The target was a DNA-binding transcriptional regulator of the MarR family, from Actinomycetes, and the sequence used may represent a single domain. The site was mostly helical, with a hydrophobic patch in one region and small polar residues beside arginines in another. The binder was a 118-residue nanobody, numbered sequentially along its chain rather than by an antibody scheme. All structures and outcomes below were computed, not measured.

Target sequence: MNPAGDSATRGEESPPPYAAGAQLGWALAVVKRVFYDQVADSVRDLPGGPRGYLMLAALSLGRRPSQLALANQLGLDRTVVTYLLDELEAAGLVERRPDPSDRRARQVLITDAGSVALTEYSNRVGEDERRLLAPLTAAEAAAFSSMITRVARAAQNGPDAGGICPATDC

Starting nanobody: QVQLVESGGGLVQAGGSLRLSCAASRSITIFNVIGWYRQAPGKQRELVADILSNGVTDYADSVKGRFTIARDNAKNTAYLQMNSLKPEDTAVYYCNAQIGFLGEFELWGQGTQVTVSS

In the starting model, F101, F105 and L107 of the binder's CDR3 covered the hydrophobic patch, which included target L54, L61 and L74. CDR2 lay along target residues A142 to R153, while CDR1 reached target S115 and L118. Each variant was made from the best design so far, called the template, and compared with it.

## Variant 1: G103L

After G103L, in CDR3, the binder was predicted to lose affinity relative to the template. The glycine had made no steady contact, whereas the leucine packed against target L54 and L74. Its neighbors also adjusted: binder L102 reached target Y36 and F105 reached target L61, but E104 left target L54. The added hydrophobic contact did not explain the loss, which may have reflected a cost of rearranging the loop.

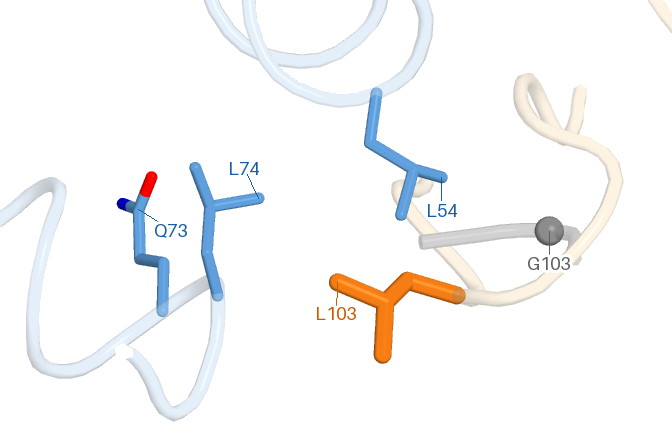
G103L near target L54, Q73 and L74, with the old binder laid onto the new pose; close-ups show the old side chain in gray, the new in orange and target residues in blue. In every panel, a dashed line is a polar contact in that particular model; a bond that most other predictions lack is treated as absent in the text.

## Variant 2: F101Y

Predicted binding after F101Y was on par with that of the template, which was retained. The CDR3 phenylalanine had nestled among target Y36, V39, P50, Y53, L54 and V125. Tyrosine kept only V39, Y53 and V125, but binder I99 gained target L61 and L102 gained target Y36, perhaps compensating.

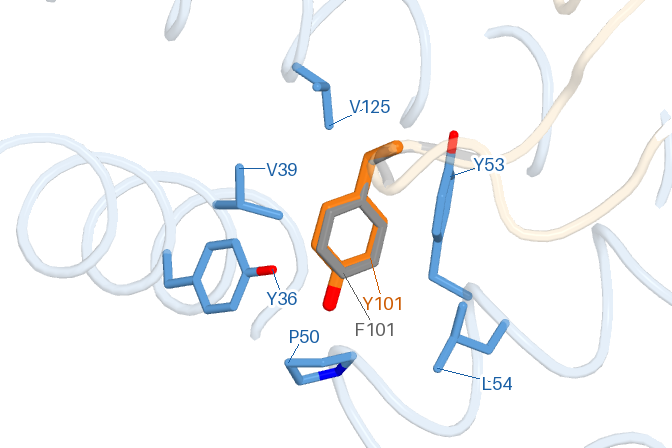
F101Y among target Y36, V39, P50, Y53, L54 and V125.

## Variant 3: L52T

The prediction classed L52T, in CDR2, as affinity-reducing. Leucine had rested on target S145 and T149, and the shorter threonine made no steady contact. Binder V56 also lost target A142. A new hydrogen bond from binder N54 to target E129 apparently did not repay the lost packing.

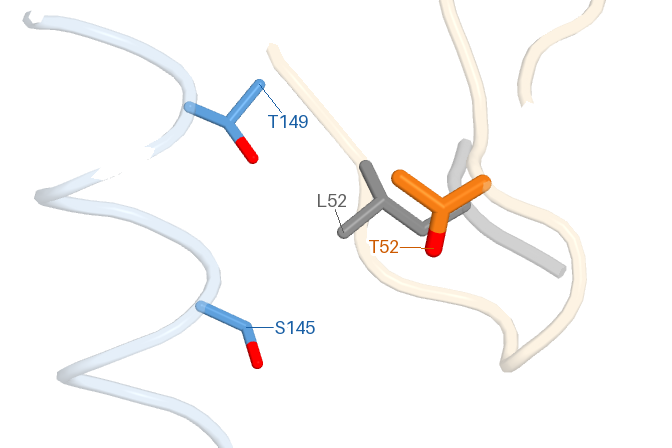
L52T beside target S145 and T149.

## Variant 4: I99P

For I99P, in CDR3, the computed verdict was destabilizing for binding. Isoleucine had only grazed target A57, S60 and L61, and proline packed on L61. However, binder E104 lost target L54 and F105 lost target A57. Proline restricts the backbone, so it may have disturbed the placement of residues farther along the loop.

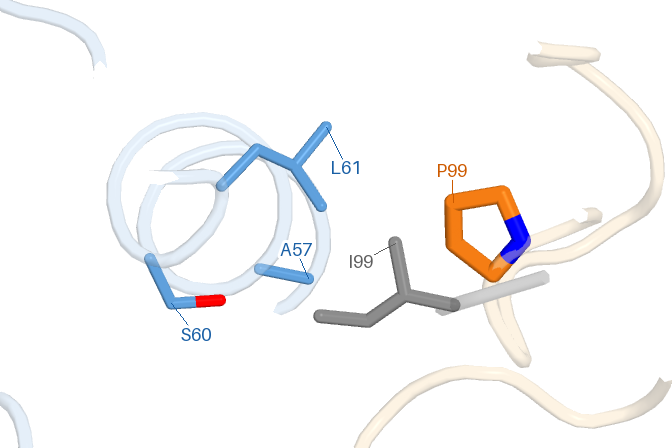
I99P beside target A57, S60 and L61.

## Variant 5: G100N

With G100N, the binder was expected to match the template in affinity, and the edit was not kept. The CDR3 glycine had brushed target Y53 and A57, while asparagine brushed V125. Elsewhere, gains seemed to offset losses: binder V33, I99 and L102 picked up target T149, L61 and Y36, respectively, as F101 left target Y36 and E104 left target L54.

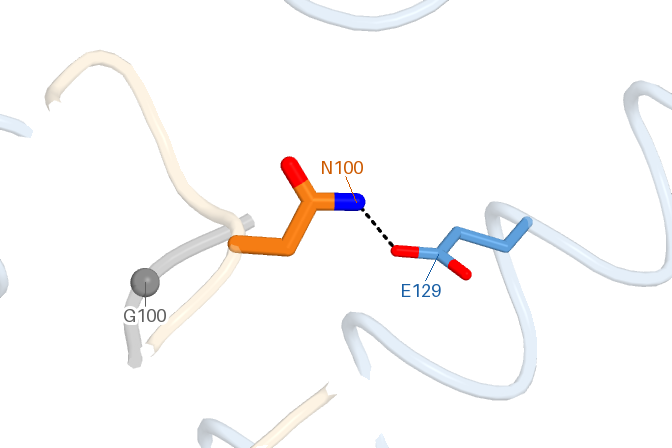
G100N with target E129, the old binder laid onto the new pose.

## Variant 6: I30Y, L52I, D58G

Modelled binding after I30Y in CDR1, with L52I and D58G in CDR2, was worse than that of the template. Binder I30 had packed on target L118, L52 had lain on target S145 and T149, and D58 had formed a salt bridge with target R150. Glycine could not replace that charge pair, but the variant could not be placed reliably and no single edit could be blamed.

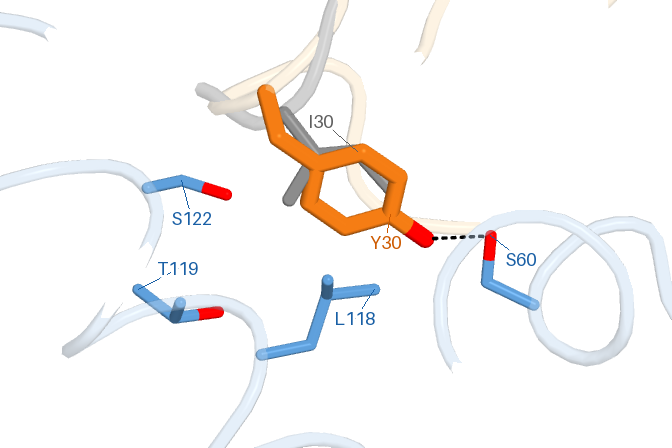
I30Y with target S60, L118, T119 and S122.

## Variant 7: L52F, F101N, F105L

Together, L52F, F101N and F105L were predicted to be strongly affinity-reducing. Besides enlarging the CDR2 leucine, they removed the CDR3 rings that had packed around target Y53 and against target A57, A58, Q73 and L74. Smaller side chains, one of them polar, plausibly covered this patch poorly. The pose was uncertain, however, and the individual effects were not separable.

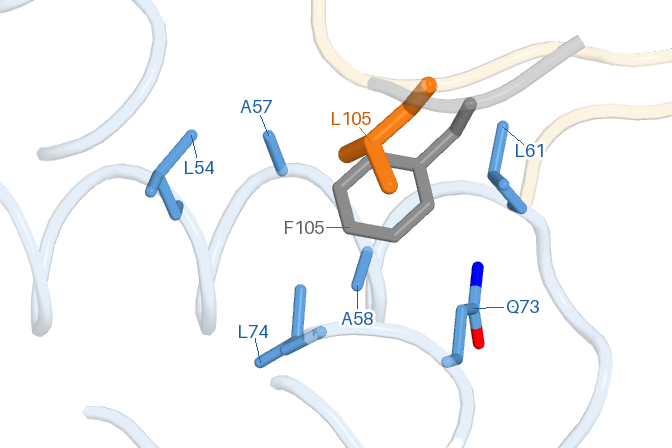
F105L with target L54, A57, A58, L61, Q73 and L74.

## Variant 8: R26K

R26K, in CDR1, was computed to be neutral for binding, so the template stood. Arginine had hydrogen-bonded to target S115, whereas lysine kept the positive charge and lay against target S60. That hydrogen bond therefore appeared dispensable.

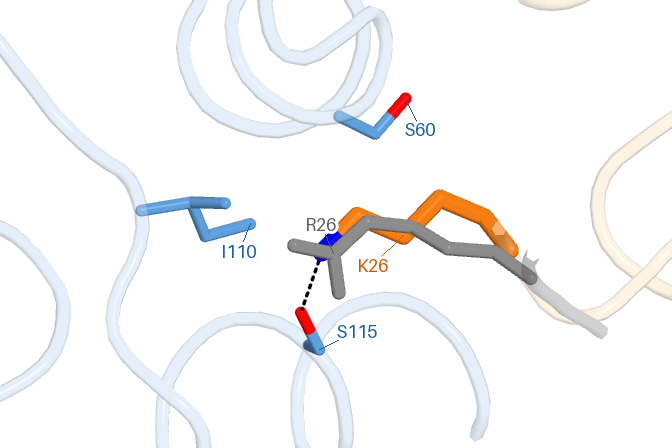
R26K near target S60, I110 and S115.

## Variant 9: V33I

After V33I, in CDR1, the binder showed a predicted gain in affinity, and this variant became the template. Valine had just reached target R153, and isoleucine lightly touched both T149 and R153. The extra carbon may have filled a small gap, although such faint contacts offered only a partial explanation.

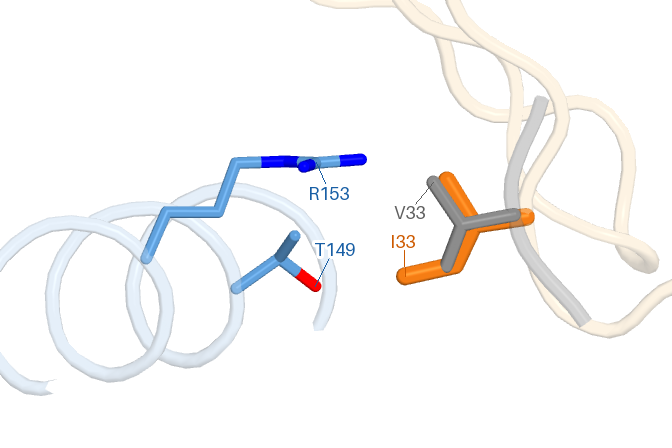
V33I beside target T149 and R153.

## Variant 10: L52F

Binding after L52F alone was predicted to be worse than that of the new template. The ring packed on target T149 instead of S145, and binder V56 lost target S146. Since the smaller threonine had also fared worse, this position seemed to need leucine's particular size and shape.

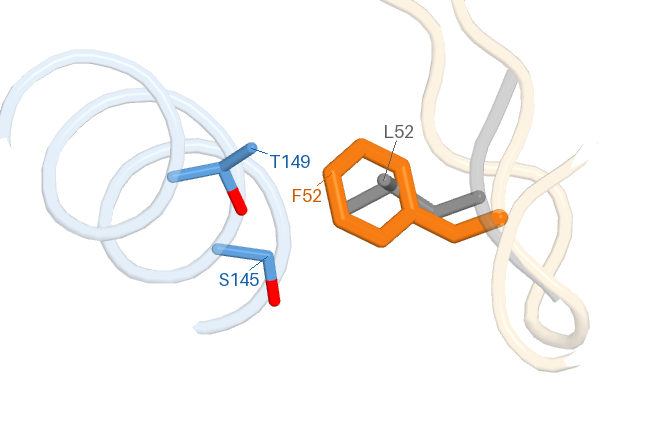
L52F beside target S145 and T149.

## Variant 11: G100P

G100P was scored as affinity-reducing in the model. The pose shifted, and proline grazed target Q156 instead of Y53 and A57. Binder F31 gained target L61 and L102 gained target L54, but F101 lost target V125 and F105 lost target A57 and A58. Because asparagine had been tolerated here, the likely problem was proline's rigidity rather than the mere presence of a side chain.

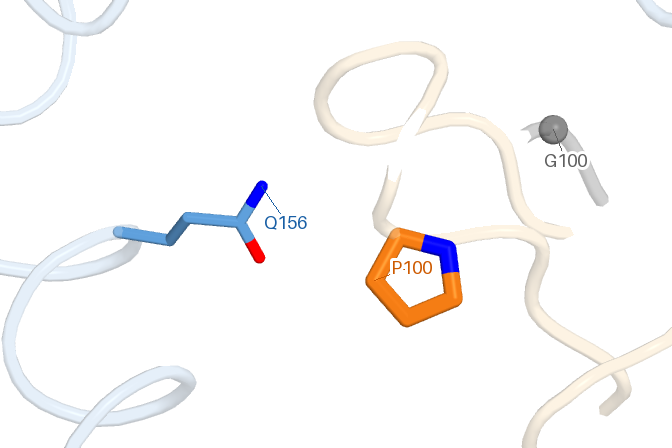
G100P with target Q156, the old binder laid onto the new pose.

## Variant 12: D50G

The predicted effect of D50G, in CDR2, was to destabilize binding. Aspartate had formed a salt bridge with target R153, which glycine scarcely touched. With no other contact changes evident, the missing charge pair was the probable cause.

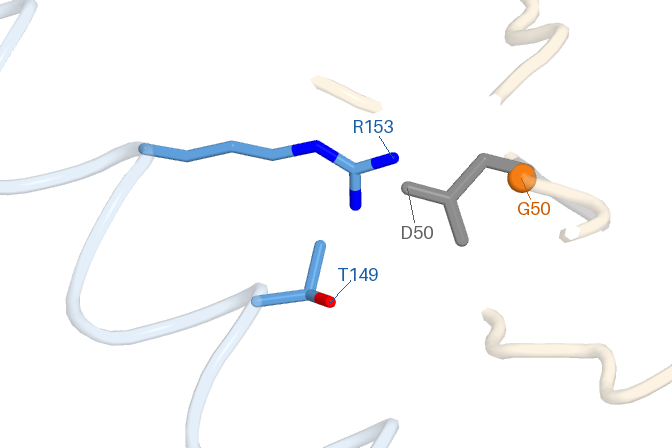
D50G near target T149 and R153.

## Variant 13: V56G

After V56G, in CDR2, the binder was expected to gain affinity, and the edit joined V33I in the template. Valine had packed on target A142 and S146, which glycine only skimmed. The pose shifted: binder L102 reached target L54 and E104 hydrogen-bonded to target Q156, while R26 lost its bond to target S115. Removing bulk may have let the whole nanobody settle more favorably.

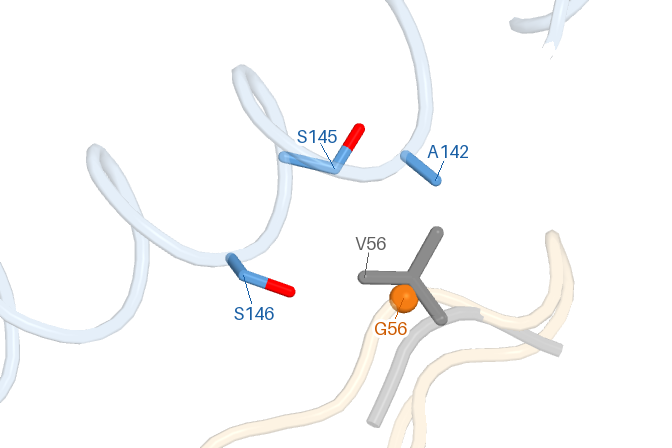
V56G near target A142, S145 and S146.

## Variant 14: L102R, G103L, E104R

Computed binding after L102R, G103L and E104R, all in CDR3, was better than that of the template, and all three were carried forward. At position 102, leucine had contacted target V39, Y53 and L54; arginine packed on Y36 and L54, presumably through its long aliphatic stem. L103 covered target L54, L74 and A167, where glycine had merely brushed L54. R104 gave up the glutamate's hydrogen bond to target Q156 and found no steady partner.

Binder I99 also gained target L118, and F101 traded target V125 for Y36 and P50, while T29 lost a hydrogen bond to target N123 and F105 left target L61. No single edit could be credited. G103L alone had fared worse on the starting design, suggesting that its effect depended on the surrounding sequence.

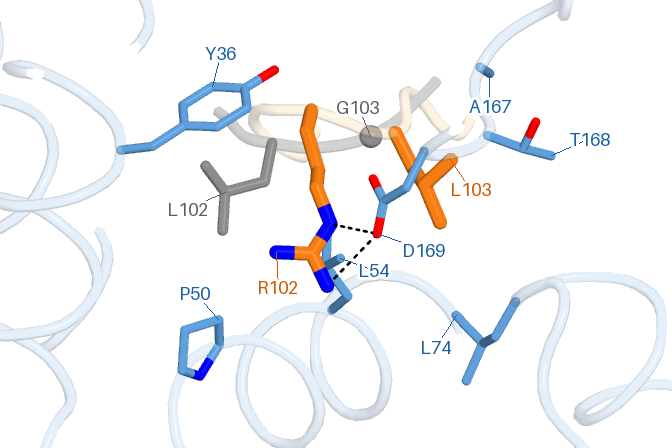
L102R and G103L with target Y36, P50, L54, L74, A167, T168 and D169.

## Variant 15: L52S, N54T, I99N

The combination of L52S, N54T and I99N was predicted to reduce affinity sharply. In CDR2, serine barely reached target S145, where leucine had packed, and threonine kept asparagine's hydrogen bond to S145 but lost the one to the backbone of target A141. In CDR3, N99 still packed on target A57 and L61 and added hydrogen bonds to S60 and the A57 backbone, but lost L118.

Binder I33 gained target T149, yet R26 lost a salt bridge with target D112, and I30 and L47 left target T119 and R153, respectively. The new polar bonds apparently could not offset these losses, though each edit's share was unknown.

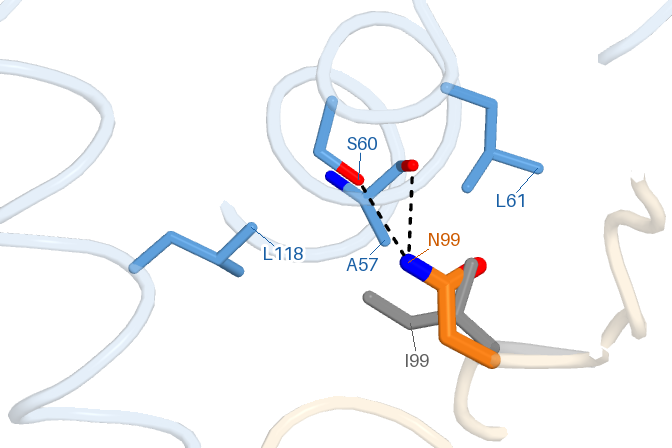
I99N with target A57, S60, L61 and L118.

## The final design

The best design was variant 14, carrying V33I, V56G, L102R, G103L and E104R. Its predicted binding was far better than that of the start, and its interface was modelled with confidence.

Final nanobody: QVQLVESGGGLVQAGGSLRLSCAASRSITIFNIIGWYRQAPGKQRELVADILSNGGTDYADSVKGRFTIARDNAKNTAYLQMNSLKPEDTAVYYCNAQIGFRLRFELWGQGTQVTVSS

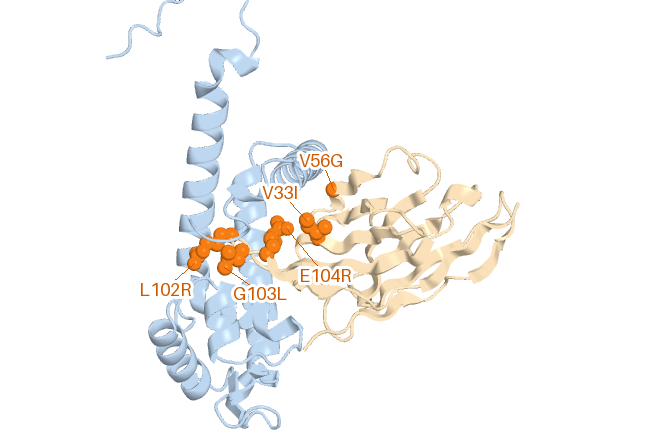
The final complex, with the target in pale blue, the binder in pale orange and side chains differing from the start as orange spheres.

The predictions favored broad nonpolar coverage of the target's hydrophobic patch by CDR3: aromatic residues at binder positions 101 and 105, supported by I99, L107 and, in the final loop, R102 and L103. Binder I30 added packing around target L118. On the other part of the site, they favored acidic D50 and D58 opposite target R153 and R150, although only D50 was tested alone. Binder L52 and N54 supplied packing and hydrogen bonding at target S145, with isoleucine preferred to valine at 33 and glycine to valine at 56.

The predictions disfavored proline at binder position 99 or 100, a smaller or bulkier residue at 52, loss of the charge at 50, and combinations that replaced several hydrophobic anchors with smaller or polar side chains.